# Mutating a nanobody against a bacterial cell wall-binding protein

The target was a cell wall-binding protein from Alphaproteobacteria.

Target sequence: MTLRDDYEAAVRGLAEHVAALRRAGLPPEAIARAVHAERRRLAIHYKDLTPEPYRSRIAARTIRVYGNPEGPSIAFLRAQGKTWEAIIAGATRPGPPVGLVPEEG

Starting nanobody, numbered sequentially rather than by an antibody scheme: QLQLVESGGGLVQAGGSLRLSCTASGSSGPMGWFRQGPGKEREFVAYISSNGGSTYYADSVKGRFTISRDNAKNTLYLQMNSLKSEDTAVYYCAAWLRSGEKTTTVWGKGTRVTVSS

A model of the two together, with the target as the first chain:
Amino acid sequence: MTLRDDYEAAVRGLAEHVAALRRAGLPPEAIARAVHAERRRLAIHYKDLTPEPYRSRIAARTIRVYGNPEGPSIAFLRAQGKTWEAIIAGATRPGPPVGLVPEEG
Amino acid sequence: QLQLVESGGGLVQAGGSLRLSCTASGSSGPMGWFRQGPGKEREFVAYISSNGGSTYYADSVKGRFTISRDNAKNTLYLQMNSLKSEDTAVYYCAAWLRSGEKTTTVWGKGTRVTVSS
């Protein structure tokens, strides 16, 4: 409960971070790479704080879905046809860690 | 309040090198460099994550400039090699402070770089 609340607040903070980077004038690719890296770091951080057995289950699912424990790479997302704006939107979407959420149903 | 002070600007010949520094008055999140050339809008140069693990460069400087940081000294660096006349600009340090769900952008006052041919 408290751990999840902290994670969700941190994800909401990423949307504000994107807004700040846009106002500063970073191009979409730079914003996408920056916020994607931050979302992966958050996902790893909160996964590491998650008690067993949930931590191992999350890691196993991430590897099964994305082929690595850290979640989708920029290269993976670009290969799926994601635009830089779509990557930004995905990185700031509320909900479970990006690397632990299937992209489509 | 966080304050950023740039230094290291000056006059340098084309092909030369220069190292800019930006000292922060305290800890900050991600940081970056921007520049504004004569008659131009401010443009992005380089970005570095809070822990220094991720960097990104504008295409115009990739391979010539290197962004780095020393968090023990609260200092951001920009190593500029193979300088060109089009690199002439006022260079600005930026930092993003994240507090709760808010992000505040802090700007330095700038340091002037002039590249002569």
């Amino acid at each position: 409960m408290t751990l999840r609340d902290d994670y969700e607040a941190a994800v909401r903070g990423l949307a504000e971070h994107v807004a700040a980077l846009r106002r500063a004038g970073l191009p979409p690719e730079a914003i996408a790479r920056a916020v994607h890296a931050e979302r992966r770091r958050l996902a790893i951080h909160y996964k590491d704080l998650t008690p067993e057995p949930y931590r191992s289950r999350i890691a196993a699912r991430t590897i099964r879905v994305y082929g690595n424990p850290e979640g989708p790479s920029i290269a993976f997302l670009r290969a799926q046809g994601k635009t830089w704006e779509a990557i930004i939107a995905g990185a700031t979407r509320p909900g479970p860690p990006v690397g632990l959420v299937p992209e489509e149903g | 309040q966080l304050q950023l002070v740039e230094s290291g600007g000056g006059l340098v010949q084309a092909g030369g090198s220069l190292r800019l520094s930006c000292t922060a008055s305290g800890s900050s999140g991600p940081m970056g460099w921007f520049r504004q050339g004569p008659g131009k809008e401010r443009e992005f140069v380089a970005y570095i994550s809070s822990n220094g693990g991720s960097t990104y460069y504008a295409d115009s400087v990739k391979g010539r400039f290197t962004i780095s940081r020393d968090n023990a000294k609260n200092t951001l660096y920009l190593q500029m090699n193979s300088l060109k006349s089009e690199d002439t600009a006022v260079y600005y340090c930026a930092a993003w402070l994240r507090s709760g769900e808010k992000t505040t952008t802090v700007w330095g006052k700038g340091t002037r770089v002039t590249v002569s041919s």

Nothing here was assayed, and all structures and effects on binding are a model's predictions.

## The flanks of CDR2

Step 1, Y56→D just after the nanobody's CDR2, was predicted to destabilize the complex severely, so the starting design remained the baseline. The tyrosine had lain against target E29 and A30 and hydrogen-bonded to E29. With aspartate, the model found no reliable binding arrangement. Removing the ring and putting a negative charge near a glutamate were both plausible causes.

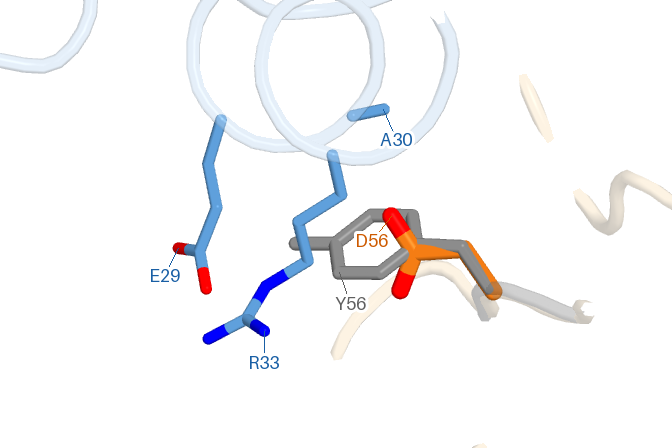
Y56→D laid onto the starting pose near target E29, A30 and R33, with the old side chain gray, the new one orange and target residues blue. These views use one predicted model apiece and draw its polar contacts as dashes; the text counts only contacts that most of the models share.

Step 2, Y56→I, improved predicted binding and became the baseline. Isoleucine gave up the hydrogen bond to target E29 and sat along the helix at A30, R33 and A34, while binder Y47 gained a contact with target L21. A branched hydrocarbon probably suited this alanine-rich surface well enough to outweigh the lost polar bond.

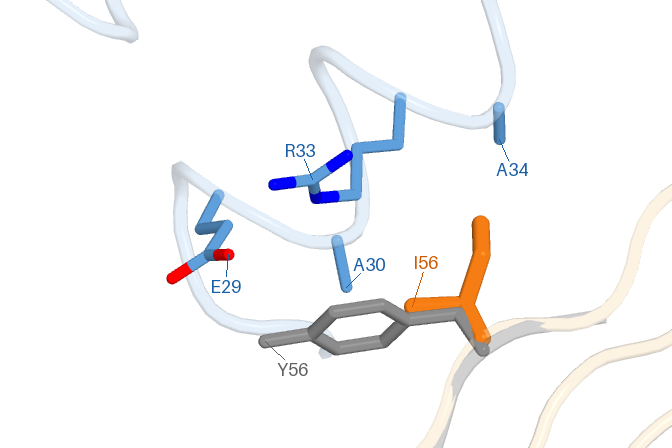
Y56→I beside target E29, A30, R33 and A34.

In step 3, Y47→L, just ahead of CDR2, lowered predicted affinity and was dropped. In the baseline, the tyrosine hydrogen-bonded to target H17 and touched L21, L26 and A34, spanning two helices and the loop between them. Leucine reached only L26 and A30, and the nanobody docked differently. It apparently lacked the reach and the hydroxyl to bridge that site.

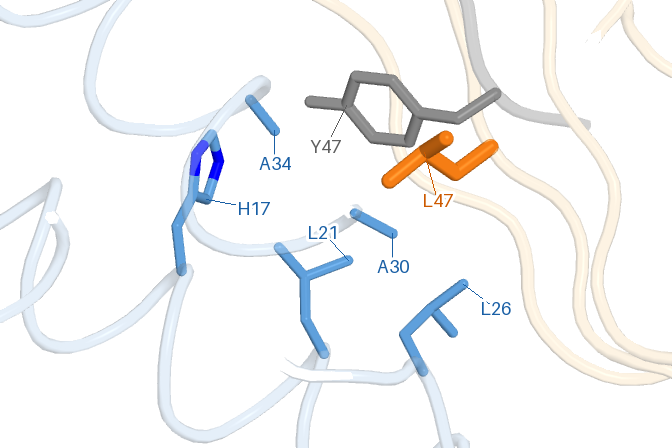
Y47→L with target H17, L21, L26, A30 and A34.

## CDR3 and position 56 along the target helices

Step 4 made W96→F in CDR3, and predicted binding was essentially unchanged, so tryptophan stayed. Phenylalanine kept the contacts with target H17, L21 and A24 but lost L26. In this background, the smaller aromatic ring seemed to cover enough of the largely nonpolar patch.

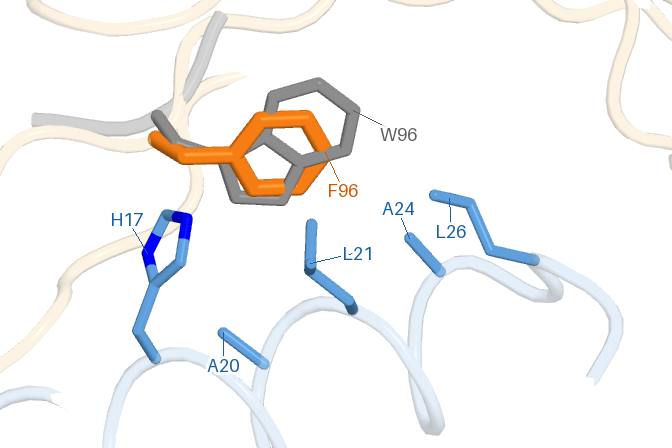
W96→F against target H17, L21, A24 and L26.

I56→V, in step 5, was expected neither to help nor to hurt, and the baseline kept isoleucine. Valine, one carbon smaller, still met target A30 and R33 but fell short of A34. That suggested the A34 contact was dispensable for a compact, branched side chain here.

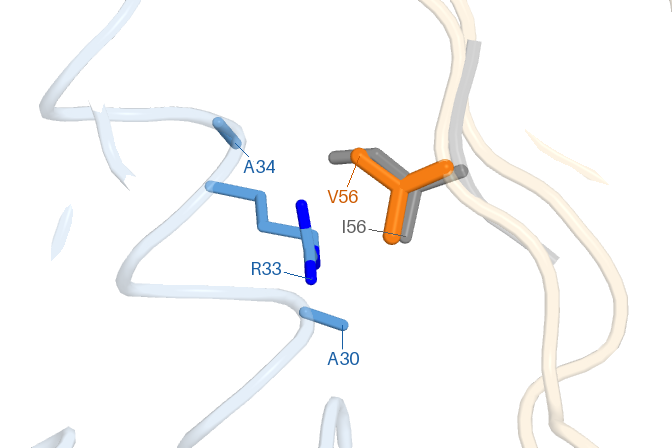
I56→V next to target A30, R33 and A34.

With step 6, T103→S in CDR3, the modelled interface improved, and S103 joined I56 in the baseline. Threonine had rested against target E16, H17 and A20. Serine touched only H17 but formed a hydrogen bond to it. Elsewhere, binder R42 lost its hydrogen bond to the backbone of target A24. Removing the methyl group may have let the hydroxyl turn toward the histidine, a gain that could have outweighed the lost packing.

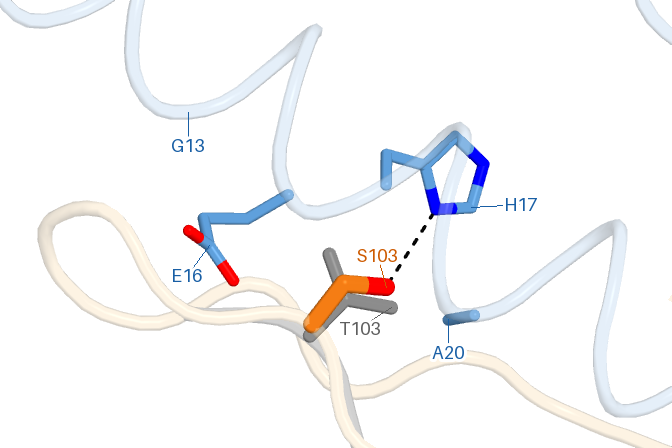
T103→S with target E16, H17 and A20.

Step 7, S103→L, reduced predicted binding and was not kept. Leucine contacted target E16, H17 and A20, and its backbone hydrogen-bonded to E16, but serine's bond to H17 was gone. Binder W96 gained target A24 while losing H17, and binder R98 lost both its contact with H17 and its salt bridge to target E38. The larger side chain appeared to make its own contacts at the expense of the rest of CDR3.

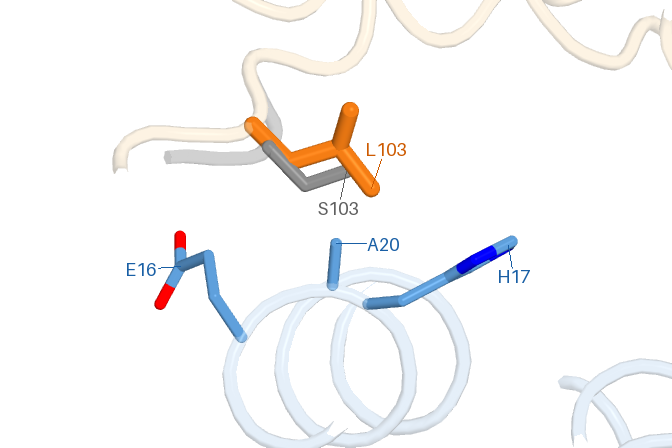
S103→L alongside target E16, H17 and A20.

Step 8 introduced I56→W, which was expected to hurt, so isoleucine remained. Tryptophan retained target R33 and A34 but traded A30 for A37, farther along the helix. The bulky ring probably could not settle near A30 as isoleucine and valine had.

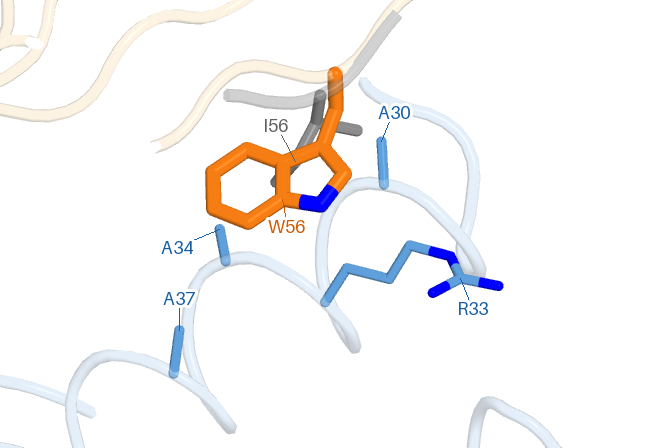
I56→W near target A30, R33, A34 and A37.

## CDR3 and CDR1 around target H17 and A20

Predicted affinity was far lower after step 9, R98→Y in CDR3, and the mutation was discarded. Arginine had leaned on target H17 and formed a salt bridge with E38. Tyrosine touched G13, L14 and H17 but had no charge to pair with the glutamate. Loss of that ion pair was a likely cause, perhaps compounded by fitting a rigid ring where a flexible chain had been.

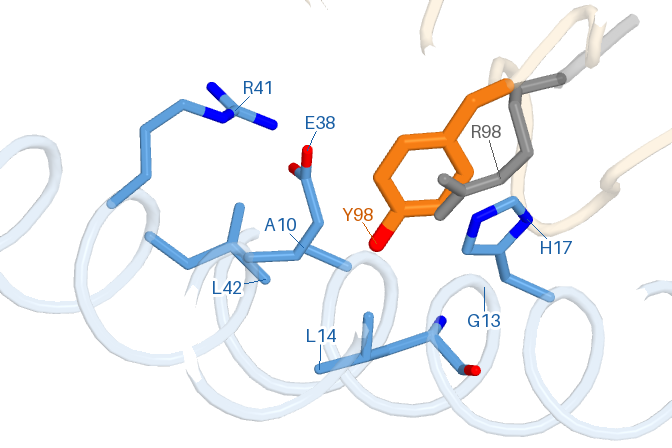
R98→Y among target G13, L14, H17 and E38.

Step 10, W96→S, was predicted to destabilize the complex greatly and was also set aside. In the current baseline, tryptophan covered target H17, L21 and L26. The serine variant could not be placed on the target with confidence. Such a small polar residue presumably left bare a patch that either aromatic ring could cover.

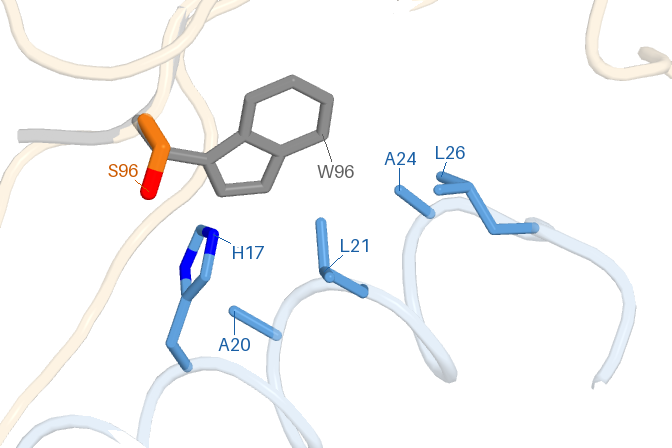
W96→S superimposed on the baseline pose, with target H17, L21 and L26.

The modelled interface deteriorated sharply in step 11, with T105→M near the end of CDR3, so threonine stayed. It had only grazed target A20. Methionine reached target A24, but binder W107 lost its own contact with A24, and binder Y47 and W96 both lost target L26. The longer chain may have acted as a wedge, lifting those aromatic residues away from the target.

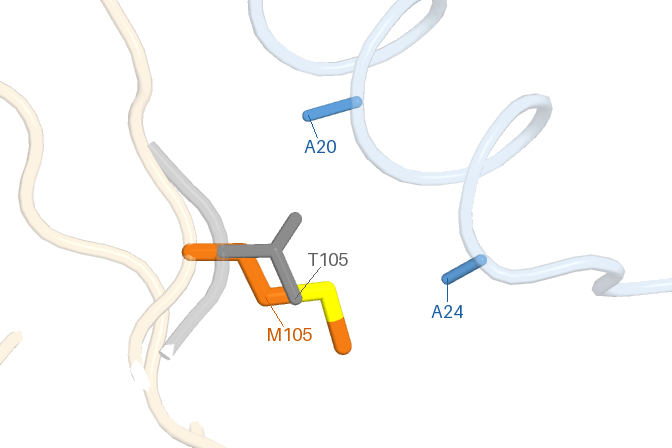
T105→M beside target A20 and A24.

Step 12, P30→R in CDR1, strongly reduced predicted binding and was rejected. Proline had made only a glancing contact with target H17, and the arginine variant gave no dependable pose. That slight contact did not explain so large an effect. Proline may have been shaping the loop, or there may have been no room for arginine.

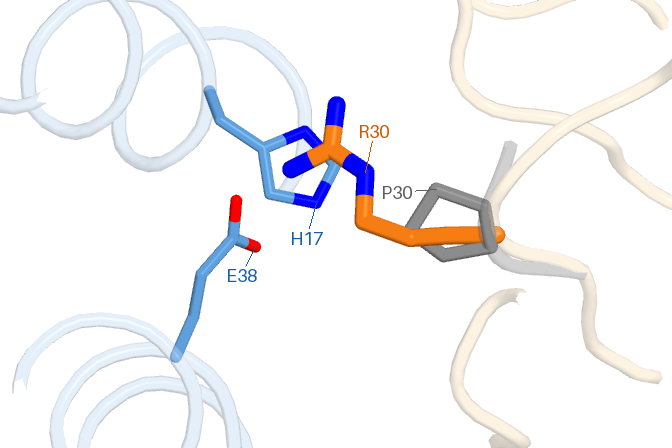
P30→R laid onto the baseline pose near target H17 and E38.

## Aromatic contacts and salt bridges

Y47→Q, in step 13, was expected to hurt badly, and the baseline stood. Tyrosine had linked target H17 with L21, L26 and A34, whereas glutamine left the model without a trustworthy complex. Glutamine can form hydrogen bonds, so the result suggested that polarity alone could not replace the ring's nonpolar surface.

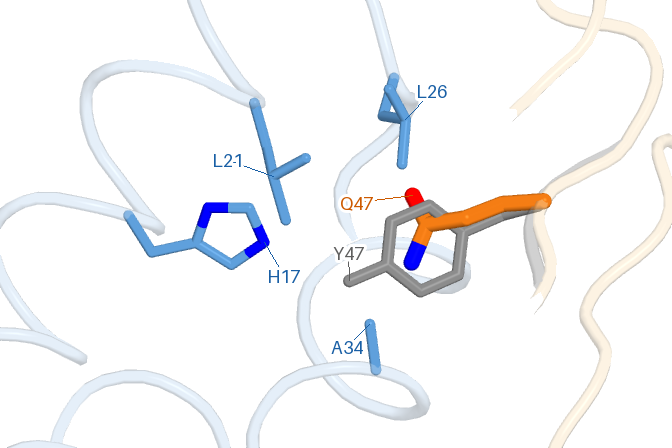
Y47→Q overlaid on the baseline pose, with target H17, L21, L26 and A34.

Step 14, E101→M in CDR3, left predicted affinity about level and was not carried forward. Glutamate had touched target A9 and R12 and formed a salt bridge with R12. Methionine lay against R12 and G13, and binder R42 regained its hydrogen bond to the backbone of target A24. Either this salt bridge at the edge of the site contributed little, or the new contacts made up for it.

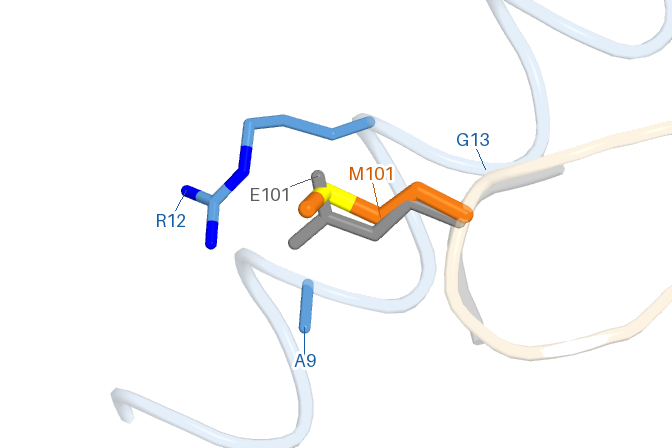
E101→M with target A9, R12 and G13.

Step 15 tried R98→M, which lowered predicted affinity, so arginine was retained. Methionine preserved the contact with target H17 but not the salt bridge to E38, and binder Y47 and W96 both lost target L26. The penalty was smaller than with tyrosine, possibly because methionine better mimicked arginine's flexible stem. Both replacements pointed to a role for the positive charge.

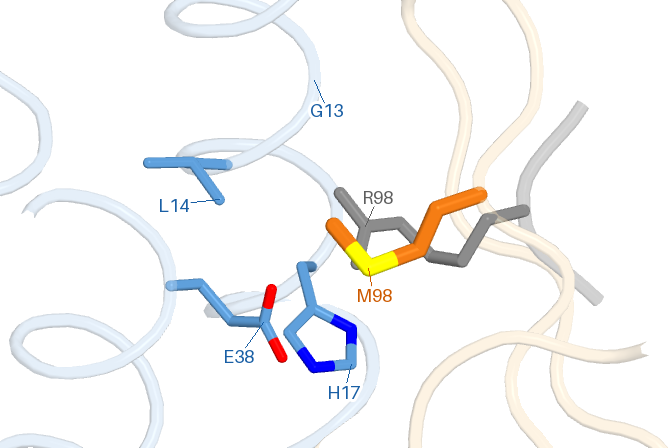
R98→M near target G13, L14, H17 and E38.

In step 16, E101→Q left predicted binding effectively unchanged, and the baseline kept glutamate. Glutamine replaced the salt bridge to target R12 with a hydrogen bond and touched G13 instead of A9. Binder R42 again recovered its bond to the backbone of target A24. Together with the methionine result, this implied that position 101 did not need a charge.

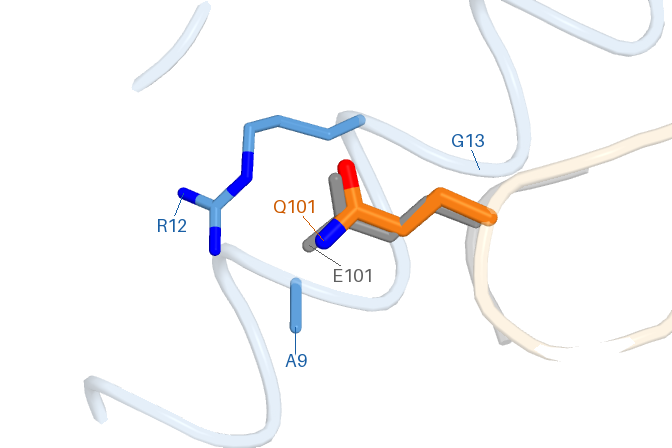
E101→Q next to target A9, R12 and G13.

Step 17 repeated W96→F, now with S103 in the baseline. It was predicted to destabilize the complex and was dropped. Phenylalanine touched target H17, L21 and A24, where tryptophan had touched H17, L21 and L26. Binder S103 also shifted to target E16, losing its contact and hydrogen bond with H17. The same mutation had been neutral alongside T103, so tryptophan may have helped hold CDR3 where serine could make that bond. A substitution tolerated earlier needed checking again once a nearby residue had changed.

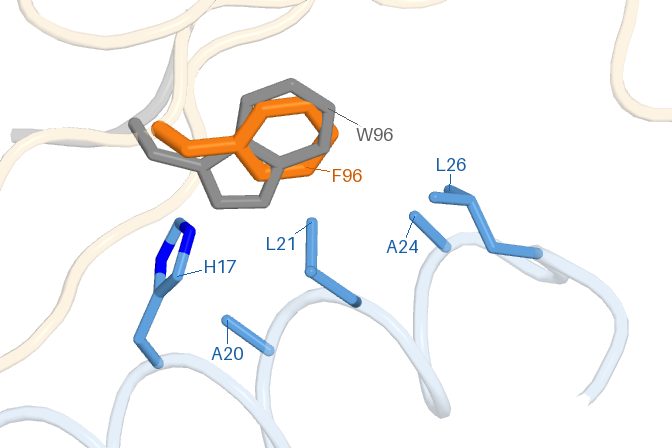
W96→F with target H17, A20, L21, A24 and L26.

Step 18, Y47→W, greatly reduced predicted binding, and tyrosine stayed. No convincing bound arrangement emerged, so there were no new contacts to inspect. Tryptophan may have been too wide for the space by target L21, L26 and A34, and it lacked the hydroxyl that could bond to H17.

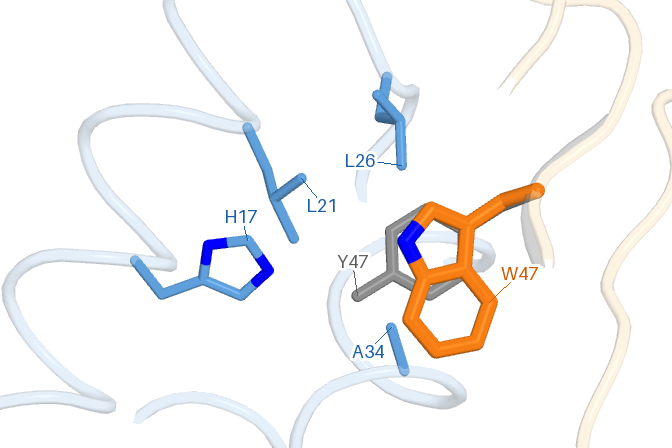
Y47→W placed on the baseline pose among target H17, L21, L26 and A34.

## The interface as a whole

The best design was Y56→I/T103→S, with a confidently modelled interface and predicted binding far better than that of the starting nanobody.

Final sequence: QLQLVESGGGLVQAGGSLRLSCTASGSSGPMGWFRQGPGKEREFVAYISSNGGSTIYADSVKGRFTISRDNAKNTLYLQMNSLKSEDTAVYYCAAWLRSGEKSTTVWGKGTRVTVSS

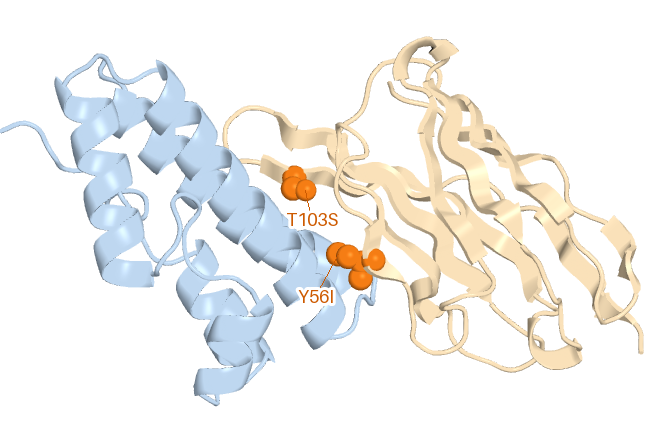
The whole final complex, with the target pale blue, the binder pale orange and the Y56→I/T103→S side chains as orange spheres.

The predictions favored a binder that covered the nonpolar patch around target L21, A24 and L26 with aromatic side chains. Binder position 47 did best with tyrosine, which combined that coverage with a hydrogen bond to target H17. Position 96 needed a ring, preferably tryptophan once S103 was present. Binder F34, F44 and W107 also lined this region, although they were never mutated.

Around that core, the model preferred a compact, branched hydrophobic residue at binder position 56, either isoleucine or valine, against target A30 and R33. It favored serine at 103 to bond with target H17, and arginine at 98 to pair with target E38. Position 101 was more forgiving, accepting glutamate, glutamine or methionine about equally.

The predictions argued against aspartate or tryptophan at binder position 56, leucine at 103, and uncharged replacements at 98. They also disfavored long side chains in place of binder P30 and T105, where light contact with the target did not mean that the position was free to change.